Researcher: The target is small ribosomal subunit protein uS8: MSMQDPIADMLTRIRNGQAANKVAINMPSSKLKVAIANVLAAEGYIESVKVLEGAKPELEITLKYFQGKPVVESIQRVSRPGLRIYKRKDELPKVMGGLGVAVISTSKGVMTDRAARQAGLGGEIICYVA

The starting antibody Fv, numbered sequentially along each chain, is: VH: QVQLVQSGAEVKKPGASVKVSCKAFGYTFTKYAIHWVRQAPGQGLEWVGWINPKNGNTRYAQKFQGRVTMTRDTSISTAYMELSRLRSDDTAVYYCARAYPSLGFGIASWGQGTMVTVSS VL: DIQMTQSPSSVSASVGDRVTIACQASQYINEFLNWYQQRPGKAPQLLIYAASNLLSGVPSRFSGSGSGTDFTLTINSLQPEDFATYYCQQSFDDIYTFGGGTKLEIK

Here is the predicted structure of the unmutated complex.
Amino acid sequence: MSMQDPIADMLTRIRNGQAANKVAINMPSSKLKVAIANVLAAEGYIESVKVLEGAKPELEITLKYFQGKPVVESIQRVSRPGLRIYKRKDELPKVMGGLGVAVISTSKGVMTDRAARQAGLGGEIICYVA
Amino acid sequence: QVQLVQSGAEVKKPGASVKVSCKAFGYTFTKYAIHWVRQAPGQGLEWVGWINPKNGNTRYAQKFQGRVTMTRDTSISTAYMELSRLRSDDTAVYYCARAYPSLGFGIASWGQGTMVTVSS
Amino acid sequence: DIQMTQSPSSVSASVGDRVTIACQASQYINEFLNWYQQRPGKAPQLLIYAASNLLSGVPSRFSGSGSGTDFTLTINSLQPEDFATYYCQQSFDDIYTFGGGTKLEIK
């Protein structure tokens, strides 16, 4: 599998890490991955985010479990590099009626669909999380 | 084990309203949306809408906008769908259902269905 | 709304046959496509989620494929219990839509 979509790879590592009951996972760091991870942490889907400095900086994500089960039940890529999905502020979807989140890349940064609506912003839909 | 138990069959005249209930068991009611899907005799599945049971927010298919109201009572883990100004073509089985995020938001738990018959 | 078009509307087949059912979305839905089986008088049952993943307990003769707008459900070596109606459904938008259904009948 080529690394044509590093964000899809990030989401797959989260899913696989949770399925294997790992405490933490690592991947090559990038600004976009860090921004997404920060939103996930702020929304309570992952425990913490850490960038390990060095010649090739790594992103370390501490996974979150509740009563032995992963907190993230679903994390799914929406946009792809070859087909980006953009929505206006009034078209942003609600994941499970708002019980989950859509992670949106906006002109003012990466945020939840709720935060984007409150700011009056549309953007690219990166992923759905529930 | 997740279970959705619906109220019994209803017979209504055109112009009346019907309110179908759906009681949820085996999970935290406020954590997952409840969907309503109907099926007229011999016909396909038709999505009616969803309700977020935590805050009461709803979304309805355009066809039902203005005639359907979905509500819930979190104290008894029960969702409701009310359809007003009934017509004969509203005759259908009405299902409540729960989608599963871990299953691609596929609907893997269905109520037993409530037959609503609209006849003069 | 995202329209889902299933084809064919009905199929007549024999036990042991291979059947393919198509589902086409009116716009890109990635892999947010689910397949259901419905036997007469019963609620629908989820078979396949996210285009290609079999629900636990579903026989391996069922498979799903596709992404974007074009999807297929394939049933290899039909069994008597497979004669039912099959529906696709998209979960890409928060307004769900179903295909029109494909009735699979014994020949």
């Amino acid at each position: 599998m080529s690394m044509q979509d590093p964000i899809a790879d990030m989401l797959t590592r989260i899913r696989n890490g949770q399925a294997a009951n790992k405490v933490a996972i690592n991947m090559p760091s990038s600004k976009l991955k860090v921004a997404i991870a920060n939103v996930l942490a702020a929304e309570g889907y992952i425990e913490s985010v850490k960038v390990l400095e060095g010649a090739k900086p790594e992103l370390e994500i501490t996974l979150k479990y509740f009563q032995g089960k992963p907190v993230v039940e679903s994390i799914q890529r929406v946009s792809r590099p070859g087909l980006r999905i953009y929505k206006r502020k009034d078209e942003l979807p609600k994941v499970m009626g708002g019980l989950g989140v859509a992670v949106i890349s906006t002109s003012k940064g990466v945020m939840t669909d709720r935060a984007a609506r409150q700011a009056g912003l549309g953007g690219e839909i990166i992923c759905y999380v529930a | 084990q997740v279970q959705l138990v619906q109220s019994g069959a209803e017979v209504k005249k055109p112009g009346a309203s019907v309110k179908v209930s759906c009681k949820a068991f085996g999970y935290t009611f406020t954590k997952y949306a409840i969907h309503w899907v109907r099926q007229a005799p011999g016909q396909g599945l038709e999505w009616v809408g969803w309700i977020n049971p935590k805050n009461g927010n709803t979304r309805y298919a355009q066809k039902f906008q203005g005639r359907v109201t979905m509500t819930r009572d979190t104290s008894i883990s029960t969702a409701y769908m009310e359809l007003s100004r009934l017509r004969s073509d509203d005759t259908a089985v009405y299902y409540c259902a729960r989608a599963y995020p871990s299953l691609g938001f596929g609907i893997a738990s269905w109520g037993q269905g409530t037959m609503v018959t609209v006849s003069s | 709304d995202i329209q889902m078009t299933q084809s064919p509307s009905s199929v007549s087949a024999s036990v042991g046959d291979r059947v393919t059912i198509a589902c086409q979305a009116s716009q890109y839905i990635n892999e947010f496509l689910n397949w259901y089986q419905q036997r007469p008088g019963k609620a629908p049952q989820l078979l396949i989620y996210a285009a290609s993943n079999l629900l636990s307990g579903v026989p391996s003769r069922f498979s799903g494929s596709g992404s974007g707008t074009d999807f297929t459900l394939t049933i290899n070596s039909l069994q008597p219990e497979d004669f039912a109606t099959y529906y696709c459904q998209q979960s890409f938008d928060d307004i769900y839509t179903f295909g029109g259904g494909t009735k699979l009948e014994i020949k």

Modeller: All structures and binding changes here are computed predictions, not measurements.

Researcher: What do heavy K31W in CDR-H1 and heavy S102Q in CDR-H3 do together?

Modeller: They are predicted to diminish binding greatly. Heavy Lys31 originally grazes target Met96 and Leu99, and heavy Ser102 grazes target Glu73 and Ser74. The variant cannot be placed reliably on the target, so crowding by the larger side chains is only a guess.

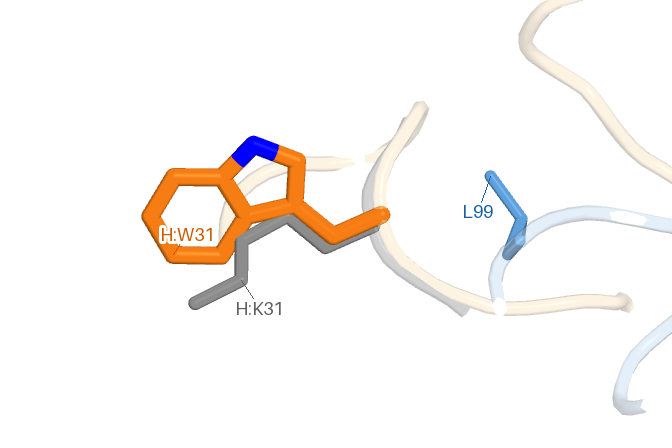
Heavy K31W overlaid on the starting pose near target Leu99, with the old side chain gray, the new one orange and the target blue. Throughout, dashed lines are the polar contacts of just the one model drawn; the text counts only contacts that most of the models share.

Researcher: How about heavy S102R with light N30E in CDR-L1?

Modeller: That pair ranks far lower. In the incumbent, still the starting design, light Asn30 hydrogen-bonds to target Arg80 and the backbone of Arg77. Again no dependable pose emerges, and neither mutation can be blamed alone.

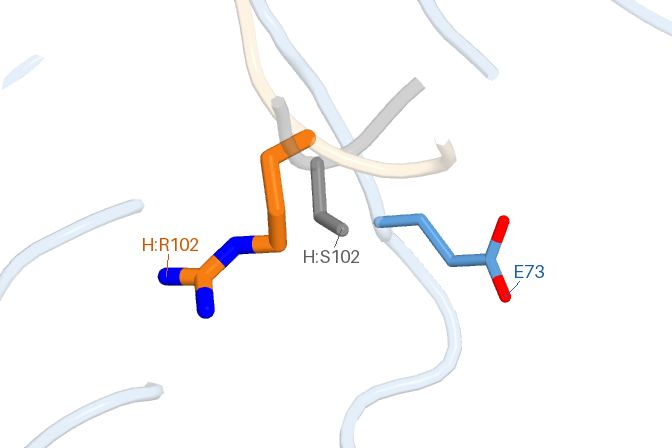
Heavy S102R overlaid on the starting pose near target Glu73.

Researcher: And reversing a CDR-L1 charge with light E31K?

Modeller: It is predicted to be tolerated, leaving the incumbent in place. Light Glu31 forms a salt bridge with target Arg80, whereas lysine finds no lasting partner, and light Asn30 also loses its bond to Arg80. Those interactions may contribute little overall.

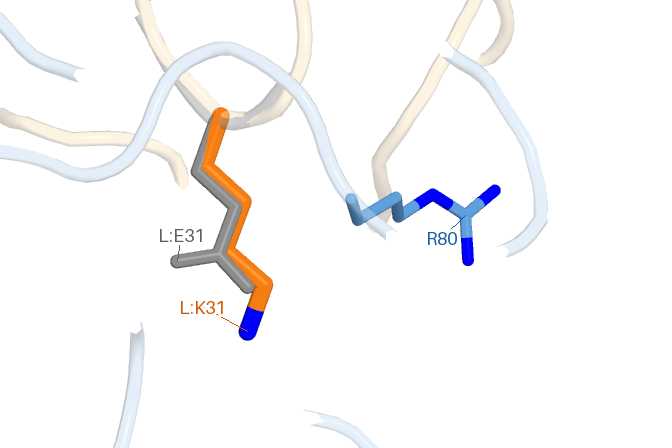
Light E31K beside target Arg80.

Researcher: What happens with heavy N57D in CDR-H2?

Modeller: It is predicted to boost binding and is carried forward. Heavy Asn57 only brushes target Lys94, but aspartate forms a salt bridge with it. The benefit probably comes from adding a complementary charge with almost no change in shape.

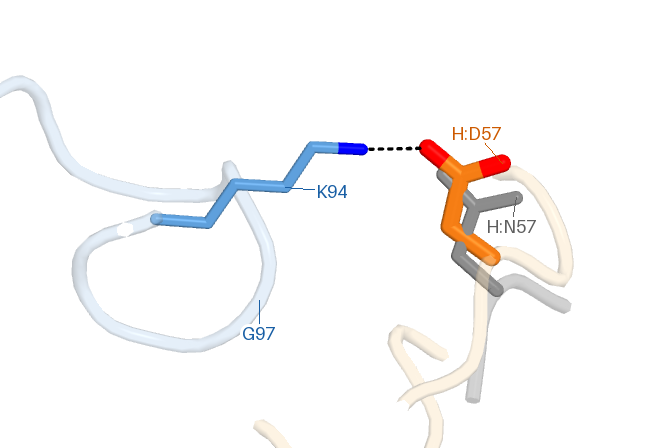
Heavy N57D with target Lys94 and Gly97.

Researcher: What about heavy K31Y and A33V, both in CDR-H1?

Modeller: This variant is expected to be a weaker binder than the incumbent. Heavy Tyr31 grazes target Leu99 but lacks lysine's faint contact with Met96. Heavy Val33 rests against Met96 as alanine does, and heavy Pro101 gains contact with target Glu73. These small shifts do not explain the decline.

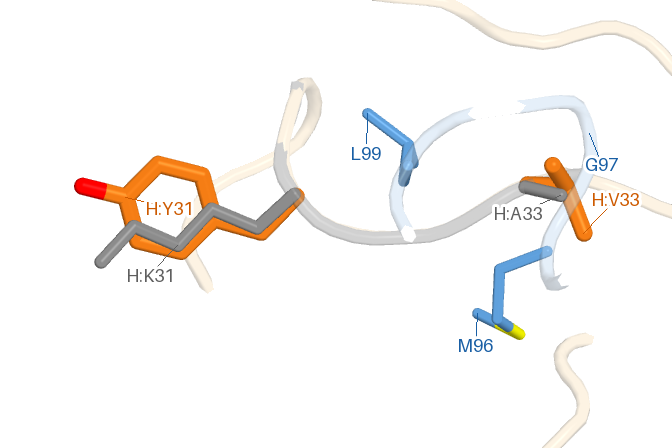
Heavy A33V and K31Y with target Met96, Gly97 and Leu99.

Researcher: How does light Y28E in CDR-L1 fare?

Modeller: It ranks higher and becomes the incumbent. The tyrosine lies against target Leu83 and Ile85, while glutamate keeps only Leu83. Light Asn30 shifts its hydrogen bond from the backbone of target Arg77 to that of Val78, and light Glu31 regains the Arg80 salt bridge seen at the start. An acidic loop may suit this basic stretch of the target.

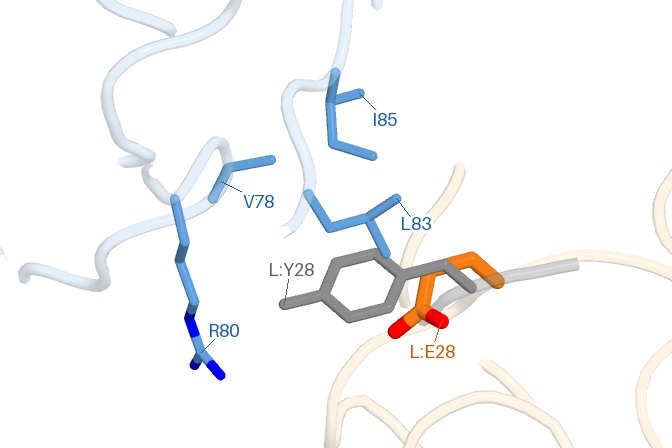
Light Y28E among target Val78, Arg80, Leu83 and Ile85.

Researcher: Suppose heavy A99V in CDR-H3 comes with light F92L in CDR-L3.

Modeller: The pair is predicted to be advantageous, and both mutations are kept. Heavy Val99 packs against target Met96, which alanine scarcely reaches. Light Leu92 contacts target Ile85 instead of Val78, retaining its backbone hydrogen bond to Tyr128. Heavy Phe105 now meets target Tyr128, while light Gln27 and Asn30 gain hydrogen bonds to target Lys87 and the Leu83 backbone, respectively. Light Glu28 leaves Leu83. A closer hydrophobic fit is plausible, though the trial cannot apportion credit.

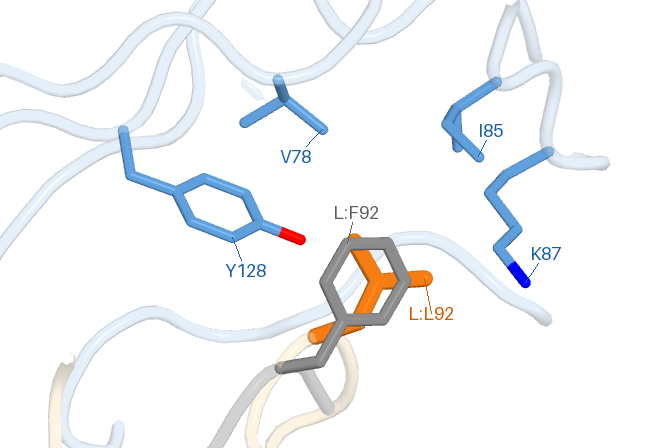
Light F92L with target Val78, Ile85, Lys87 and Tyr128.

Researcher: What does heavy P101N do in CDR-H3?

Modeller: It is predicted to be damaging. Heavy Pro101 sits against target Glu73, Met96 and Ala130, with its backbone bonded to Ser74. Asparagine keeps that packing and hydrogen-bonds to target Glu73, Ser74 and Gln76. However, heavy Phe105 trades target Ala130 for Gln76, and light Asn30 stops packing against target Leu83. The extra bonds may not repay the cost of burying an amide and losing proline's rigidity.

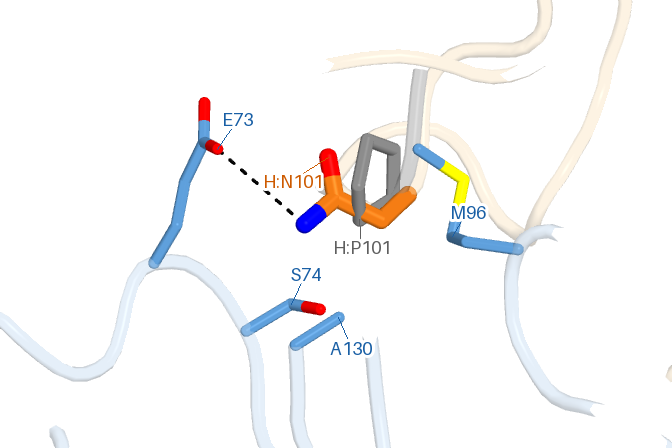
Heavy P101N with target Glu73, Ser74, Met96 and Ala130.

Researcher: And heavy G104Y, in the same loop?

Modeller: It ranks about level, so glycine stays. Tyrosine lies against target Gln76, which glycine hardly touches. There seems to be room for a ring, but little reward for covering this polar residue.

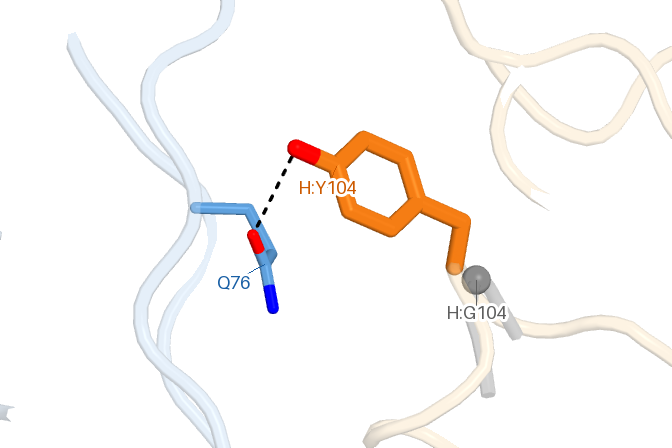
Heavy G104Y beside target Gln76.

Researcher: What comes of heavy S102A with light S91K in CDR-L3?

Modeller: Together they are predicted to diminish binding. Heavy Ala102, like serine, only skims target Glu73 and Ser74. Light Ser91 has no stable target contact, and lysine just reaches target Tyr128. Heavy Phe105 gains target Gln76, but light Gln27 loses target Lys87 and light Asn30 loses target Leu83. The long, charged lysine might unsettle the light-chain loops, although its effect is not isolated.

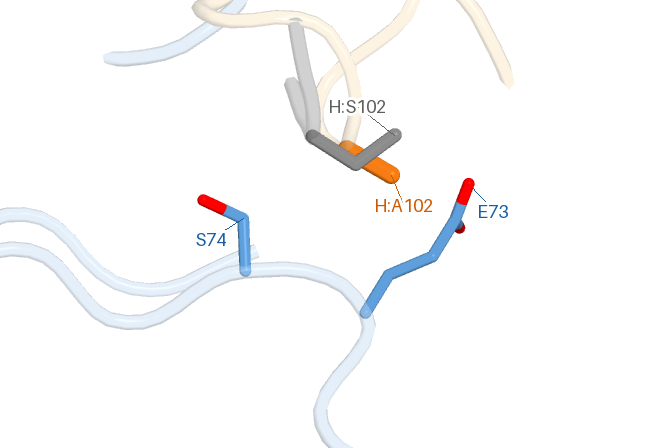
Heavy S102A with target Glu73 and Ser74.

Researcher: How does heavy K54R in CDR-H2 compare?

Modeller: Predicted binding is essentially unchanged, and the incumbent stands. Both side chains lean on target Leu99, presumably through their hydrocarbon stems, so the different charged tip adds nothing evident.

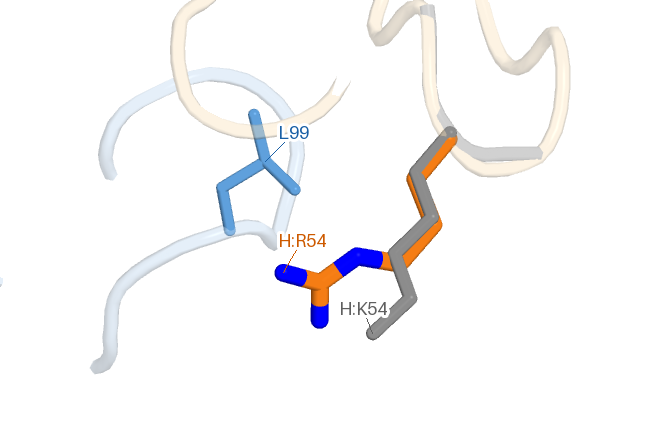
Heavy K54R beside target Leu99.

Researcher: What about light L92Y?

Modeller: It ranks lower. Tyrosine keeps the backbone bond to target Tyr128 but contacts Val78 instead of Ile85, much as phenylalanine does. Light Glu28 gains target Arg80 and Leu83, yet heavy Pro101 loses target Glu73 and Ser74, and heavy Phe105 exchanges target Met96 for Ser74. The ring may shift how the heavy chain sits.

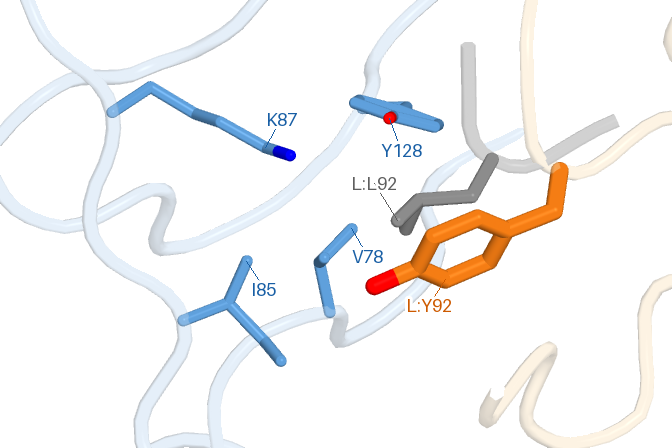
Light L92Y with target Val78, Ile85, Lys87 and Tyr128.

Researcher: And light L92V alongside its neighbor, light D93K?

Modeller: That variant is expected to be a much weaker binder. Valine retains the backbone bond but loses target Ile85. Light Asp93 brushes target Pro93, whereas lysine puts a positive charge near target Lys87. Light Glu28 again gains Arg80 and Leu83, but light Gln27 loses its Lys87 bond, and heavy Asn52 and Phe105 lose packing against target Gly97 and Tyr128, respectively. Repulsion and poorer packing could both contribute.

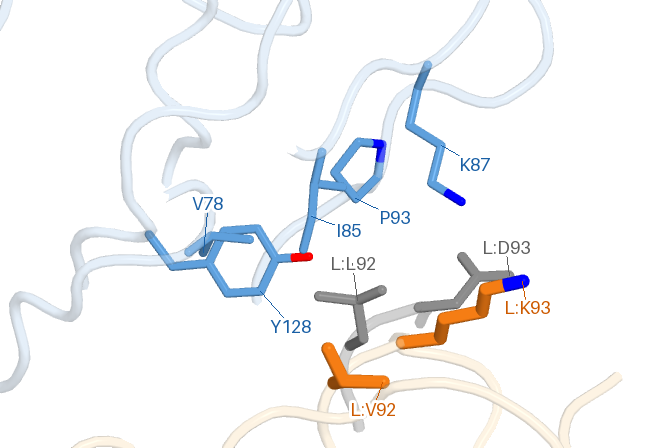
Light L92V and D93K with target Val78, Ile85, Lys87, Pro93 and Tyr128.

Researcher: What is the effect of light N30S?

Modeller: It is predicted to be tolerated, without displacing the incumbent. Serine keeps the hydrogen bond to the target Val78 backbone but gives up asparagine's contacts with Leu83 and Ile85. Light Glu28 settles against Leu83, perhaps compensating.

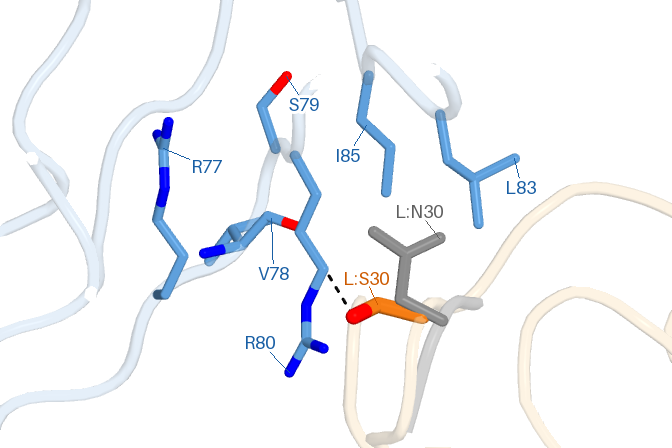
Light N30S among target Arg77, Val78, Ser79, Arg80, Leu83 and Ile85.

Researcher: How about heavy Y32H in CDR-H1 with light L92I?

Modeller: The combination is predicted to be damaging. Histidine keeps target Met96 but loses tyrosine's hydrogen bond and packing with Glu73. Isoleucine preserves leucine's contacts and adds target Val78. Light Glu28 gains target Leu83, while heavy Phe105 loses target Met96 and Ala130, and light Gln27 loses target Lys87. The losses probably outweigh the gains, but either mutation could be responsible.

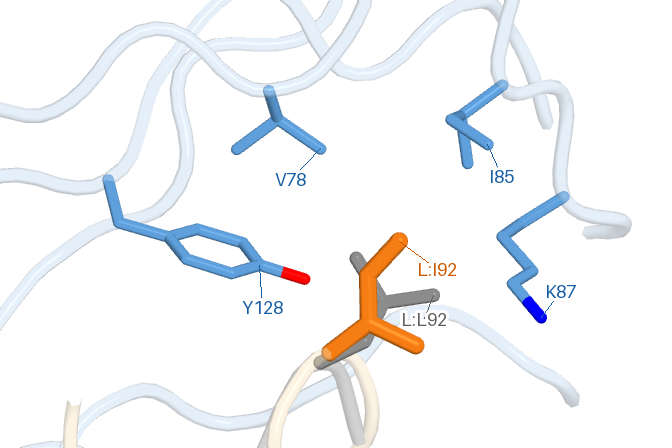
Light L92I with target Val78, Ile85, Lys87 and Tyr128.

Researcher: Which design ranks highest overall?

Modeller: The one carrying heavy N57D and A99V with light Y28E and F92L. It ranks far higher than the start, and its interface is confidently predicted: VH: QVQLVQSGAEVKKPGASVKVSCKAFGYTFTKYAIHWVRQAPGQGLEWVGWINPKNGDTRYAQKFQGRVTMTRDTSISTAYMELSRLRSDDTAVYYCARVYPSLGFGIASWGQGTMVTVSS VL: DIQMTQSPSSVSASVGDRVTIACQASQEINEFLNWYQQRPGKAPQLLIYAASNLLSGVPSRFSGSGSGTDFTLTINSLQPEDFATYYCQQSLDDIYTFGGGTKLEIK

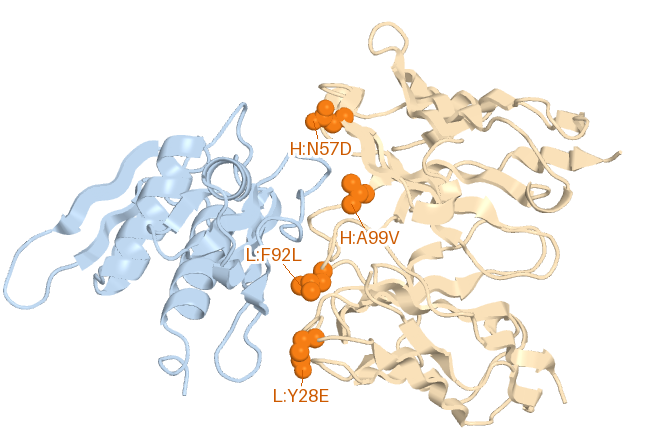
The final complex, with the target pale blue, the binder pale orange and side chains that differ from the start as orange spheres.

Researcher: What does this target want from a binder?

Modeller: The predictions favor hydrophobic packing around target Met96, supplied by heavy Tyr32, Ala33, Val99, Pro101 and Phe105, with the tyrosine also bonding to target Glu73. Heavy Trp50, Asn52 and Lys54 line the adjoining target loop, where arginine can replace that lysine.

On the light chain, they favor aromatic Phe32 against target Gln76, Val78 and Tyr128, and Leu92 against target Ile85, with its backbone bonded to Tyr128. A small polar residue at light position 30, asparagine or serine, reaches the target backbone. Acidic residues are preferred at heavy 57 and light 28, near target Lys94 and Arg80, although neither makes a steady contact in the final model.

The predictions disfavor asparagine at heavy 101 and tyrosine at light 92. Paired mutations also caution against lysine at light 91 or 93, aromatics at heavy 31 and long side chains at heavy 102. Complementary charge and preserved packing appear to matter more than simply adding contacts.